Engineer: What surface does this minibinder cover?

Analyst: Mostly loops on a DUF3347 domain-containing protein from Mucilaginibacter, where methionines lie among lysines and exposed backbone groups. Every structure and change in binding described here is computed, not measured.

Engineer: The target sequence is: MKKIVKSILFSISLFAAALAAKAQATPPTVLTSYYALKDALVADNSTEAQAKAKALLVALNNIPADQQKNWKSYTDKLQFDSRHISETTSIDHQREHFTSLSKNMLESIKALKLNTDPVYAQYCPMKKATWLSDSADIKNPYYGKQMLTCGKVTETLNR

The starting binder is: QNFYEMFKDMTEEDLEEAIEHLEERLEVWEAAGGTPEQEKDIENMKIALRILYRLLEEVRAAQ

A model of the two together, with the target as the first chain:
């Protein structure tokens, strides 16, 4: 009885530690914050997009000091558009800046190898604009509900 | 959401690219069947496509 209980408690403890480690290993990242902003625009939600752009700014400001030299020219461009998106509730102005933000984010991912999971570069000929997604499914952030599935995957960035 | 206003200033090349894209999306949907979410989007794509065909005809006639 006691040896079996100790074995079960030991196994549960190891499983709990693994779960805690997994949770601690997924803090907000630049990419995670970018996808949340994209999803807010997909939902036509300018207030949420403003909030997610602020979160993206925080993630960009928290890049570790030993990485900041390699990031410098990329973060300046990403911060510019993220800030402007965070300062307005006009979804049209947010989407204008999101075009530039997405182009610069794609460049940053390629140059800095930022992704650990696949990134799908997606393009809508109707808007002549790219965006990035963690899913191959098309949900258009520029049109939202008006034309949700306008676009195609043009590039998959694998690790 | 006025598709005419969105598309009226597109070039012939832009119109052709947009038409090709929407035609491909509609063909894929017909071949694989649509989800309920896609059914609404497909309806909007058909409306947009009709306007794009009209605009392309107008642009070509003006050249």
């Amino acid at each position: 009885m006691k040896k079996i209980v100790k074995s079960i408690l030991f196994s549960i403890s190891l499983f709990a530690a693994a779960l805690a480690a997994k949770a601690q290993a997924t803090p907000p990242t630049v990419l995670t914050s970018y996808y949340a902003l994209k999803d807010a625009l997909v939902a036509d939600n300018s207030t949420e997009a403003q909030a997610k752009a602020k979160a993206l700014l925080v993630a960009l400001n928290n890049i570790p000091a030993d990485q900041q030299k390699n990031w410098k020219s990329y973060t300046d461009k990403l911060q510019f558009d993220s800030r402007h998106i965070s300062e307005t509730t006009s979804i049209d102005h947010q989407r204008e800046h999101f075009t530039s933000l997405s182009k610069n984010m794609l460049e940053s991912i390629k140059a800095l190898k930022l992704n650990t999971d696949p990134v799908y570069a997606q393009y809508c000929p109707m808007k002549k604009a790219t965006w990035l997604s963690d899913s191959a499914d098309i949900k258009n952030p520029y049109y939202g509900k008006q034309m949700l599935t306008c676009g195609k995957v043009t590039e998959t960035l694998n690790r | 959401q006025n598709f005419y206003e969105m598309f009226k200033d597109m070039t012939e090349e832009d119109l052709e690219e947009a038409i090709e894209h929407l035609e491909e999306r509609l063909e894929v949907w017909e071949a694989a069947g649509g989800t309920p979410e896609q059914e609404k989007d497909i309806e909007n794509m058909k409306i947009a496509l009709r306007i794009l065909y009209r605009l392309l005809e107008e642009v070509r006639a003006a050249q």

Residue numbers up to 63 will mean the binder, and higher ones the target. The first round is E17I, in helix 2, where Glu17 rests against target Pro125. What happens?

Analyst: It ranks about the same, so the parent sequence, our best so far, stays. Ile17 only grazes Pro125, suggesting that close packing here matters little.

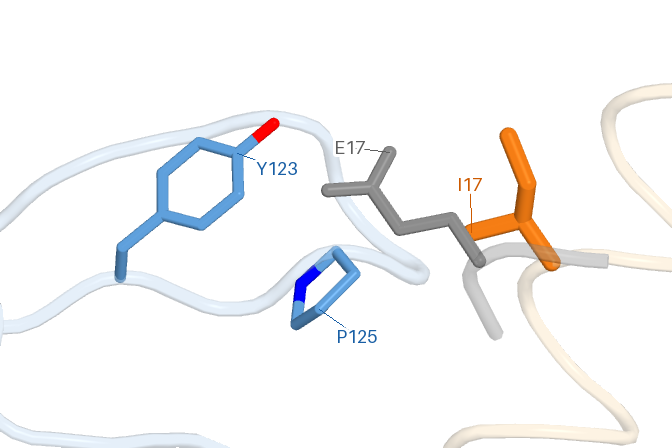
E17I near target Tyr123 and Pro125, with the old side chain gray, the new one orange and target residues blue. The close-ups each come from a single predicted structure, whose polar contacts are dashed; some don't hold up in repeat predictions, and the text doesn't count them.

Engineer: What about F3Y, A18E and L52P together? Phe3 lies against target Gln146 and Met147, Ala18 meets Met126, and Leu52 just brushes it.

Analyst: The variant ranks worse and has no reliable docked arrangement. Proline may disrupt helix 3, or glutamate may sit poorly beside methionine, but the effects cannot be separated.

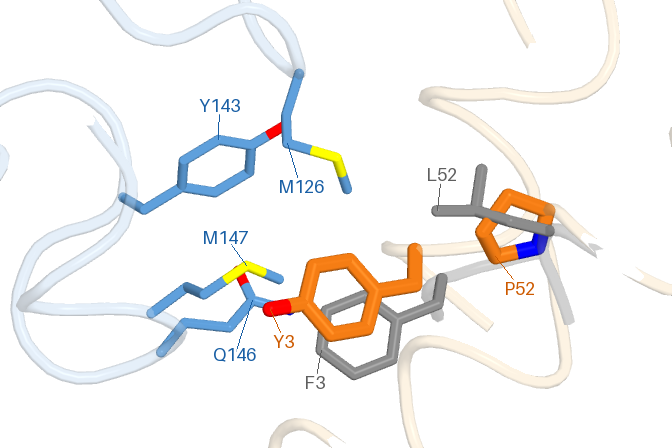
F3Y and L52P overlaid on the parent pose, near target Met126, Tyr143, Gln146 and Met147.

Engineer: And Q1M, W29L and E37G? Gln1 contacts target Gln146, Trp29 has no consistent partner, and Glu37 skims Leu148.

Analyst: Predicted binding is essentially unchanged, and the parent sequence stays. Met1 grazes Gln146, Leu29 grazes Thr149, and Gly37 makes no lasting contact. Phe3 and Met6 also leave Gln146, so that packing may be dispensable.

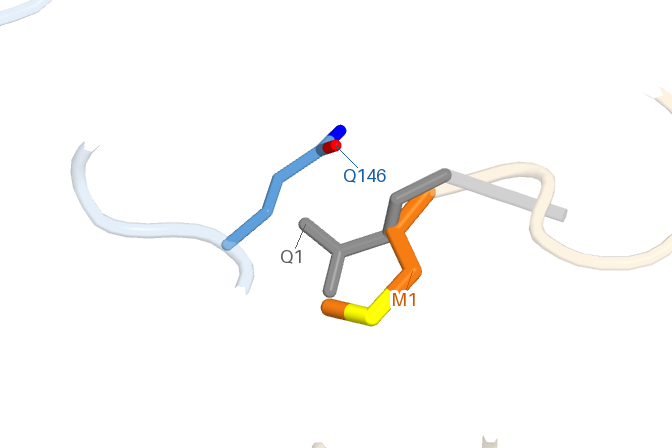
Q1M beside target Gln146.

Engineer: How does A18F fare alone, replacing the helix 2 alanine against target Met126?

Analyst: It is less likely to bind, by the model, which cannot place it confidently. The ring probably needs more room than this spot offers.

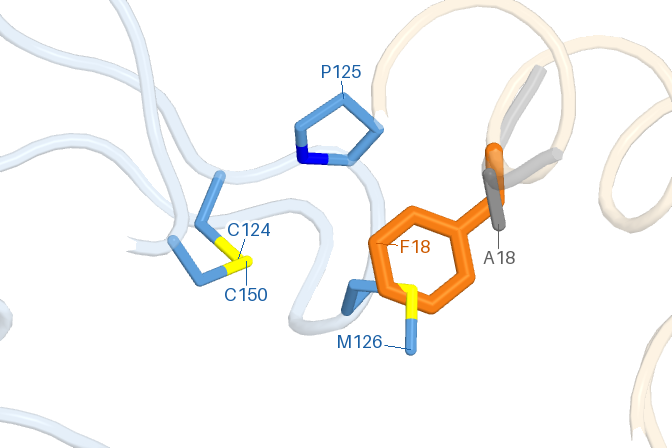
A18F overlaid on the parent pose, near target Pro125, Met126 and Cys150.

Engineer: Q1H changes the terminal glutamine that leans on target Gln146. Any difference?

Analyst: The ranking hardly moves, so it is not kept. His1 retains the packing and adds a hydrogen bond from its backbone to Gln146, perhaps worth little at a mobile chain end.

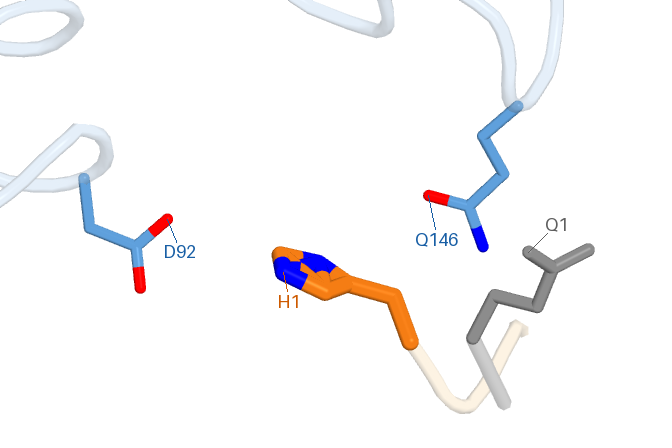
Q1H with target Asp92 and Gln146.

Engineer: Next is M6D in helix 1, where Met6 sits against target Tyr143 and Gln146.

Analyst: This is expected to be a stronger binder and becomes the parent sequence. Asp6 forms a salt bridge with Lys127 and a hydrogen bond to Tyr143, partners that likely suit a carboxylate better than methionine. Phe3 also gains contact with Tyr143, and Met10 with Met126 and Lys128.

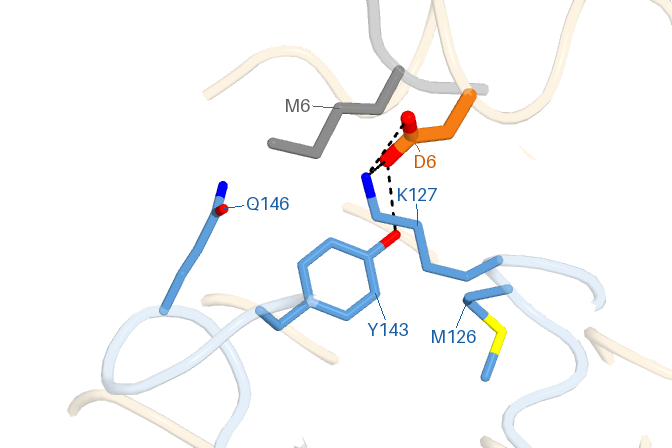
M6D among target Met126, Lys127, Tyr143 and Gln146.

Engineer: With Asp6 in place, consider D14E, A18M and H21M in helix 2. Asp14 pairs with target Lys128, Ala18 now touches Pro125, and His21 contacts Pro125 and hydrogen-bonds to the Gly151 backbone.

Analyst: That combination ranks worse. Glu14 loses Lys128, Met18 makes only glancing contacts, and Met21 shifts to Met147, Thr149 and Cys150 without the hydrogen bond. Met10 and Glu17 lose their packing too. The helix may be displaced, though no single mutation can be blamed.

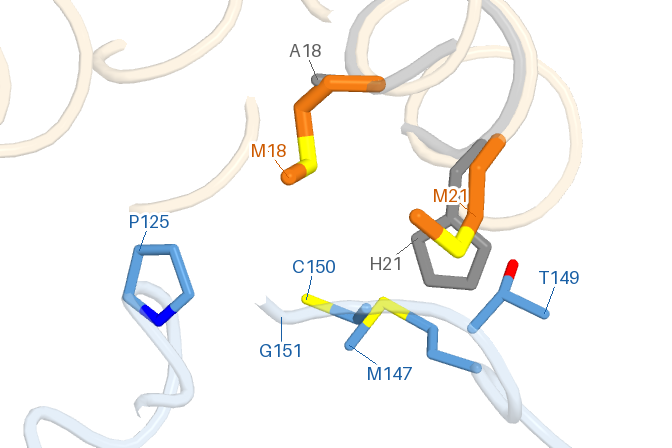
H21M and A18M, with the old binder overlaid on the new pose, near target Pro125, Met147, Thr149, Cys150 and Gly151.

Engineer: What of N2Q? Asn2, in the opening loop, scarcely reaches target Gln146.

Analyst: It ranks level with the parent sequence and is set aside. Gln2 only brushes Lys127 and Gln146, probably too lightly to matter.

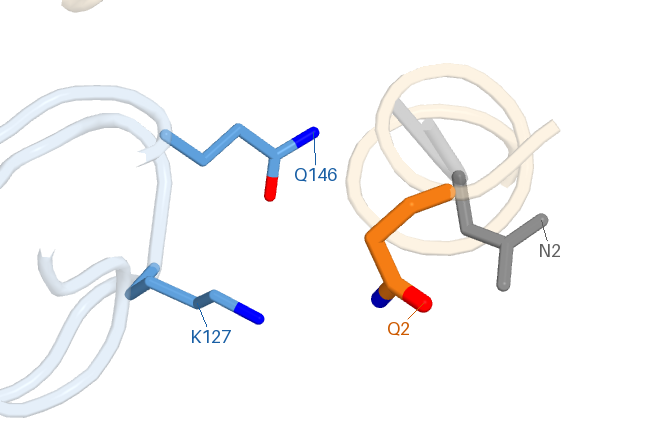
N2Q near target Lys127 and Gln146.

Engineer: This round combines M10F, D41E and E43Q. Loop residue Met10 contacts target Met126 and Lys128. In helix 3, Asp41 touches Met147 and hydrogen-bonds to Thr149 and the Leu148 backbone, while Glu43 has no stable contact.

Analyst: It is expected to be a far weaker binder, with no dependable pose. A rigid ring might fit badly where Met10 lies, but this round isolates nothing.

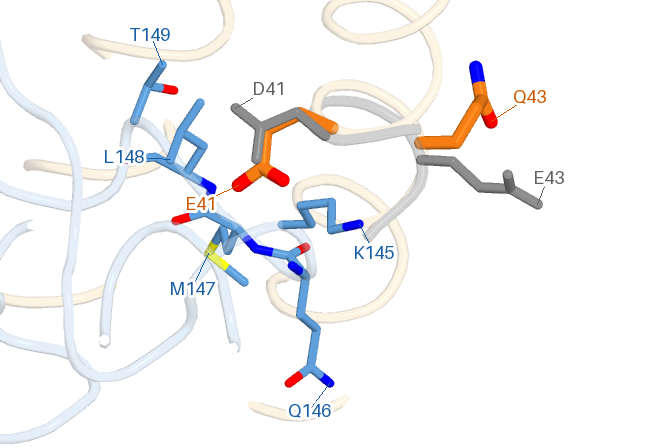
D41E and E43Q overlaid on the parent pose, beside target Lys145 through Thr149.

Engineer: And A48E? Ala48, in helix 3, lightly touches target Met147.

Analyst: It ranks far worse, and its placement becomes uncertain. Glutamate probably forces bulk and charge into a tight, nonpolar space.

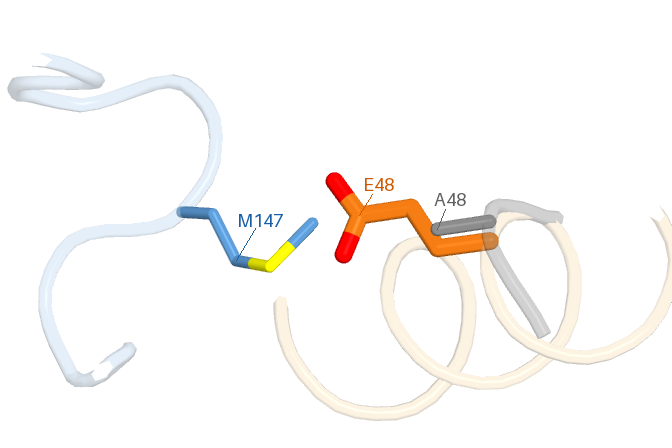
A48E overlaid on the parent pose, beside target Met147.

Engineer: Now take F3H, N44M and M45W. Phe3 contacts target Tyr143, Gln146 and Met147, Asn44 hydrogen-bonds to the Gln146 backbone, and Met45 rests on Met147.

Analyst: By the model, binding is far less likely, and no trustworthy pose emerges. Reduced hydrophobic packing, a lost hydrogen bond and crowding by tryptophan could each contribute.

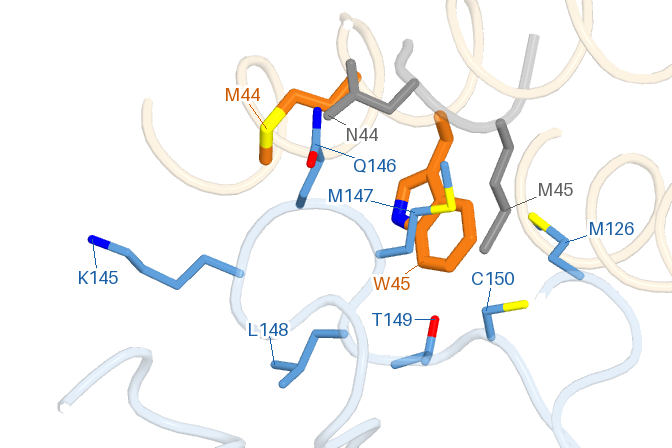
M45W and N44M near target Met126, Gln146, Met147 and Cys150.

Engineer: What about D41E alone, changing the aspartate that meets target Met147, Leu148 and Thr149?

Analyst: It ranks far better and joins the parent sequence. Glu41 lies against all three, hydrogen-bonding to the backbones of Leu148 and Thr149 and to the Thr149 side chain. Its extra methylene likely lets the carboxylate reach the loop more comfortably. Elsewhere, Glu17 gains a salt bridge with Lys152, Gln1 bonds to the Tyr142 backbone, and Asn44 settles against Gln146. The earlier loss with D41E therefore seems to involve M10F, E43Q or both.

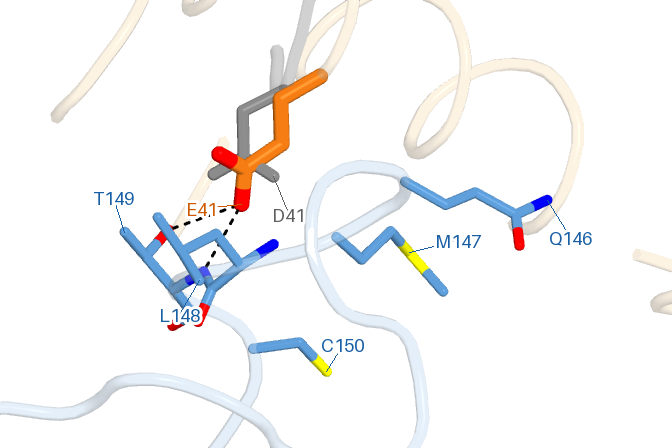
D41E beside target Gln146 through Cys150.

Engineer: Then D14Y, at the helix 2 aspartate salt-bridged to target Lys128?

Analyst: A much weaker binder is expected, and no pose is convincing. Tyrosine removes the negative charge and adds a large ring, either of which could be costly.

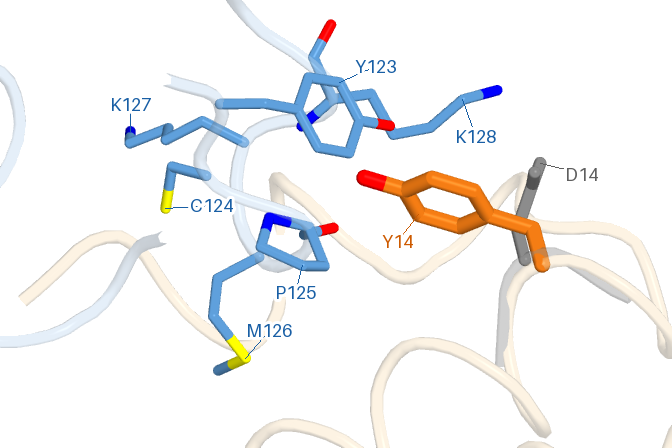
D14Y overlaid on the parent pose, near target Tyr123 through Lys128.

Engineer: How about W29L alone? In this parent sequence, Trp29 of helix 2 presses against target Thr149.

Analyst: It ranks better and is carried forward. Leu29 hardly touches Thr149, but Arg25 gains a hydrogen bond to that residue's backbone, and Met45 reaches Cys150. The smaller side chain may let its neighbours settle. The earlier round containing W29L shows no gain, but it includes other mutations and starts with Trp29 lacking steady contact.

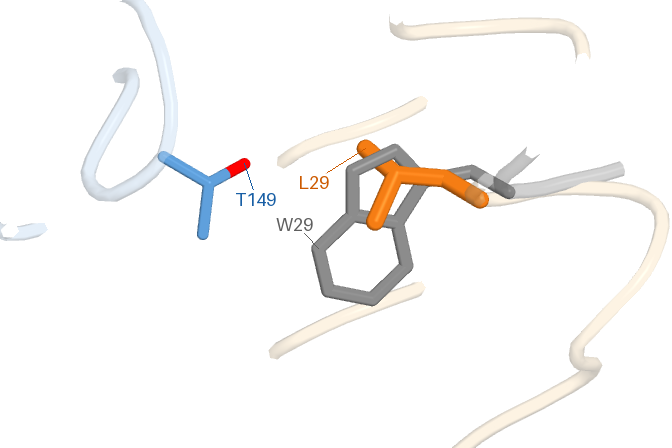
W29L beside target Thr149.

Engineer: Consider D14E, E27A and M45I. Asp14 pairs with target Lys128, Glu27 has no regular partner, and Met45 contacts Met147 and Cys150.

Analyst: The variant is more likely to bind, by the model, so all three enter the parent sequence. Glu14 keeps the salt bridge this time, Ile45 keeps both contacts, and Ala27 remains uninvolved. His21 gains Met126, while Arg25 trades its backbone hydrogen bond for packing against Thr149 and Cys150. The fit may be snugger, but the contacts do not show which mutation helps.

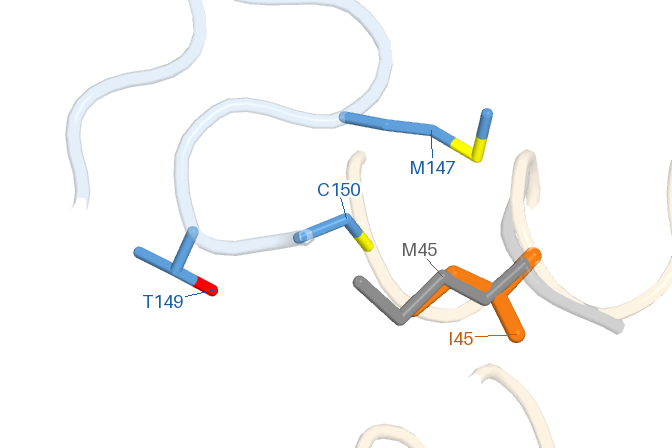
M45I near target Met147, Thr149 and Cys150.

Engineer: And F7A, removing the helix 1 ring that rests on target Met126?

Analyst: It ranks about the same, so Phe7 stays. Ala7 scarcely reaches Met126, but Phe3 and Leu52 now contact it, possibly compensating. Arg25 regains its bond to the Thr149 backbone, while His21 loses Met126, and Arg25 and Ile45 lose Cys150.

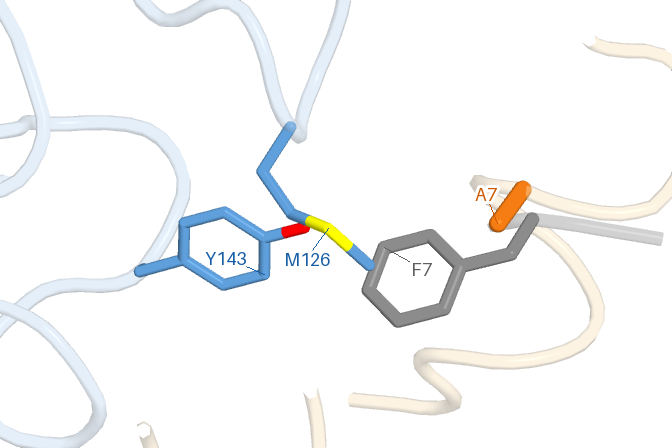
F7A near target Met126 and Tyr143.

Engineer: Which design ranks best overall?

Analyst: The one carrying M6D, D14E, E27A, W29L, D41E and M45I. It ranks far better than the start, with a confidently predicted interface.

Its sequence is: QNFYEDFKDMTEEELEEAIEHLEERLAVLEAAGGTPEQEKEIENIKIALRILYRLLEEVRAAQ

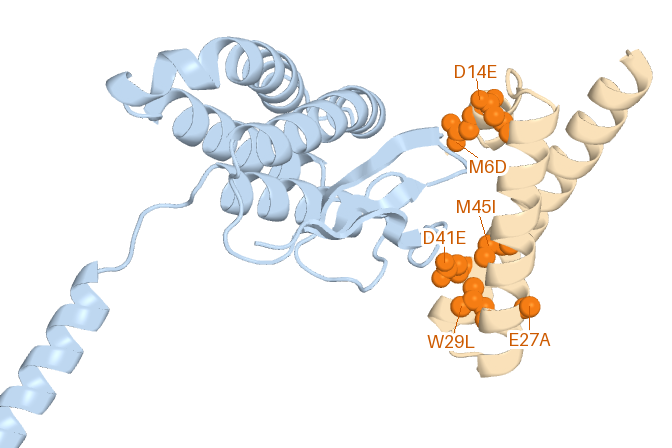
The final complex, with the target pale blue, the binder pale orange and side chains that differ from the start as orange spheres.

Engineer: So what does this target want from a binder?

Analyst: The predictions favor well-placed carboxylates around a hydrophobic centre. The clearest cases are binder Glu41, reaching the target backbone at Leu148 and Thr149, and Asp6, meeting Lys127 and Tyr143. Position 14 accepts either acid opposite Lys128.

Nonpolar Phe3, Met10, Leu22 and Ile45 cover target Met126 and Met147, and leucine is preferred to tryptophan at 29 in the later design. His21, Arg25 and Asn44 supply hydrogen bonds, though none is tested alone. Positions 1, 2, 7 and 17 tolerate the substitutions tried.

The predictions argue against bulk at Ala18, glutamate at Ala48 and tyrosine in place of the acid at 14. Even an alanine with little target contact may be there because nothing much larger fits.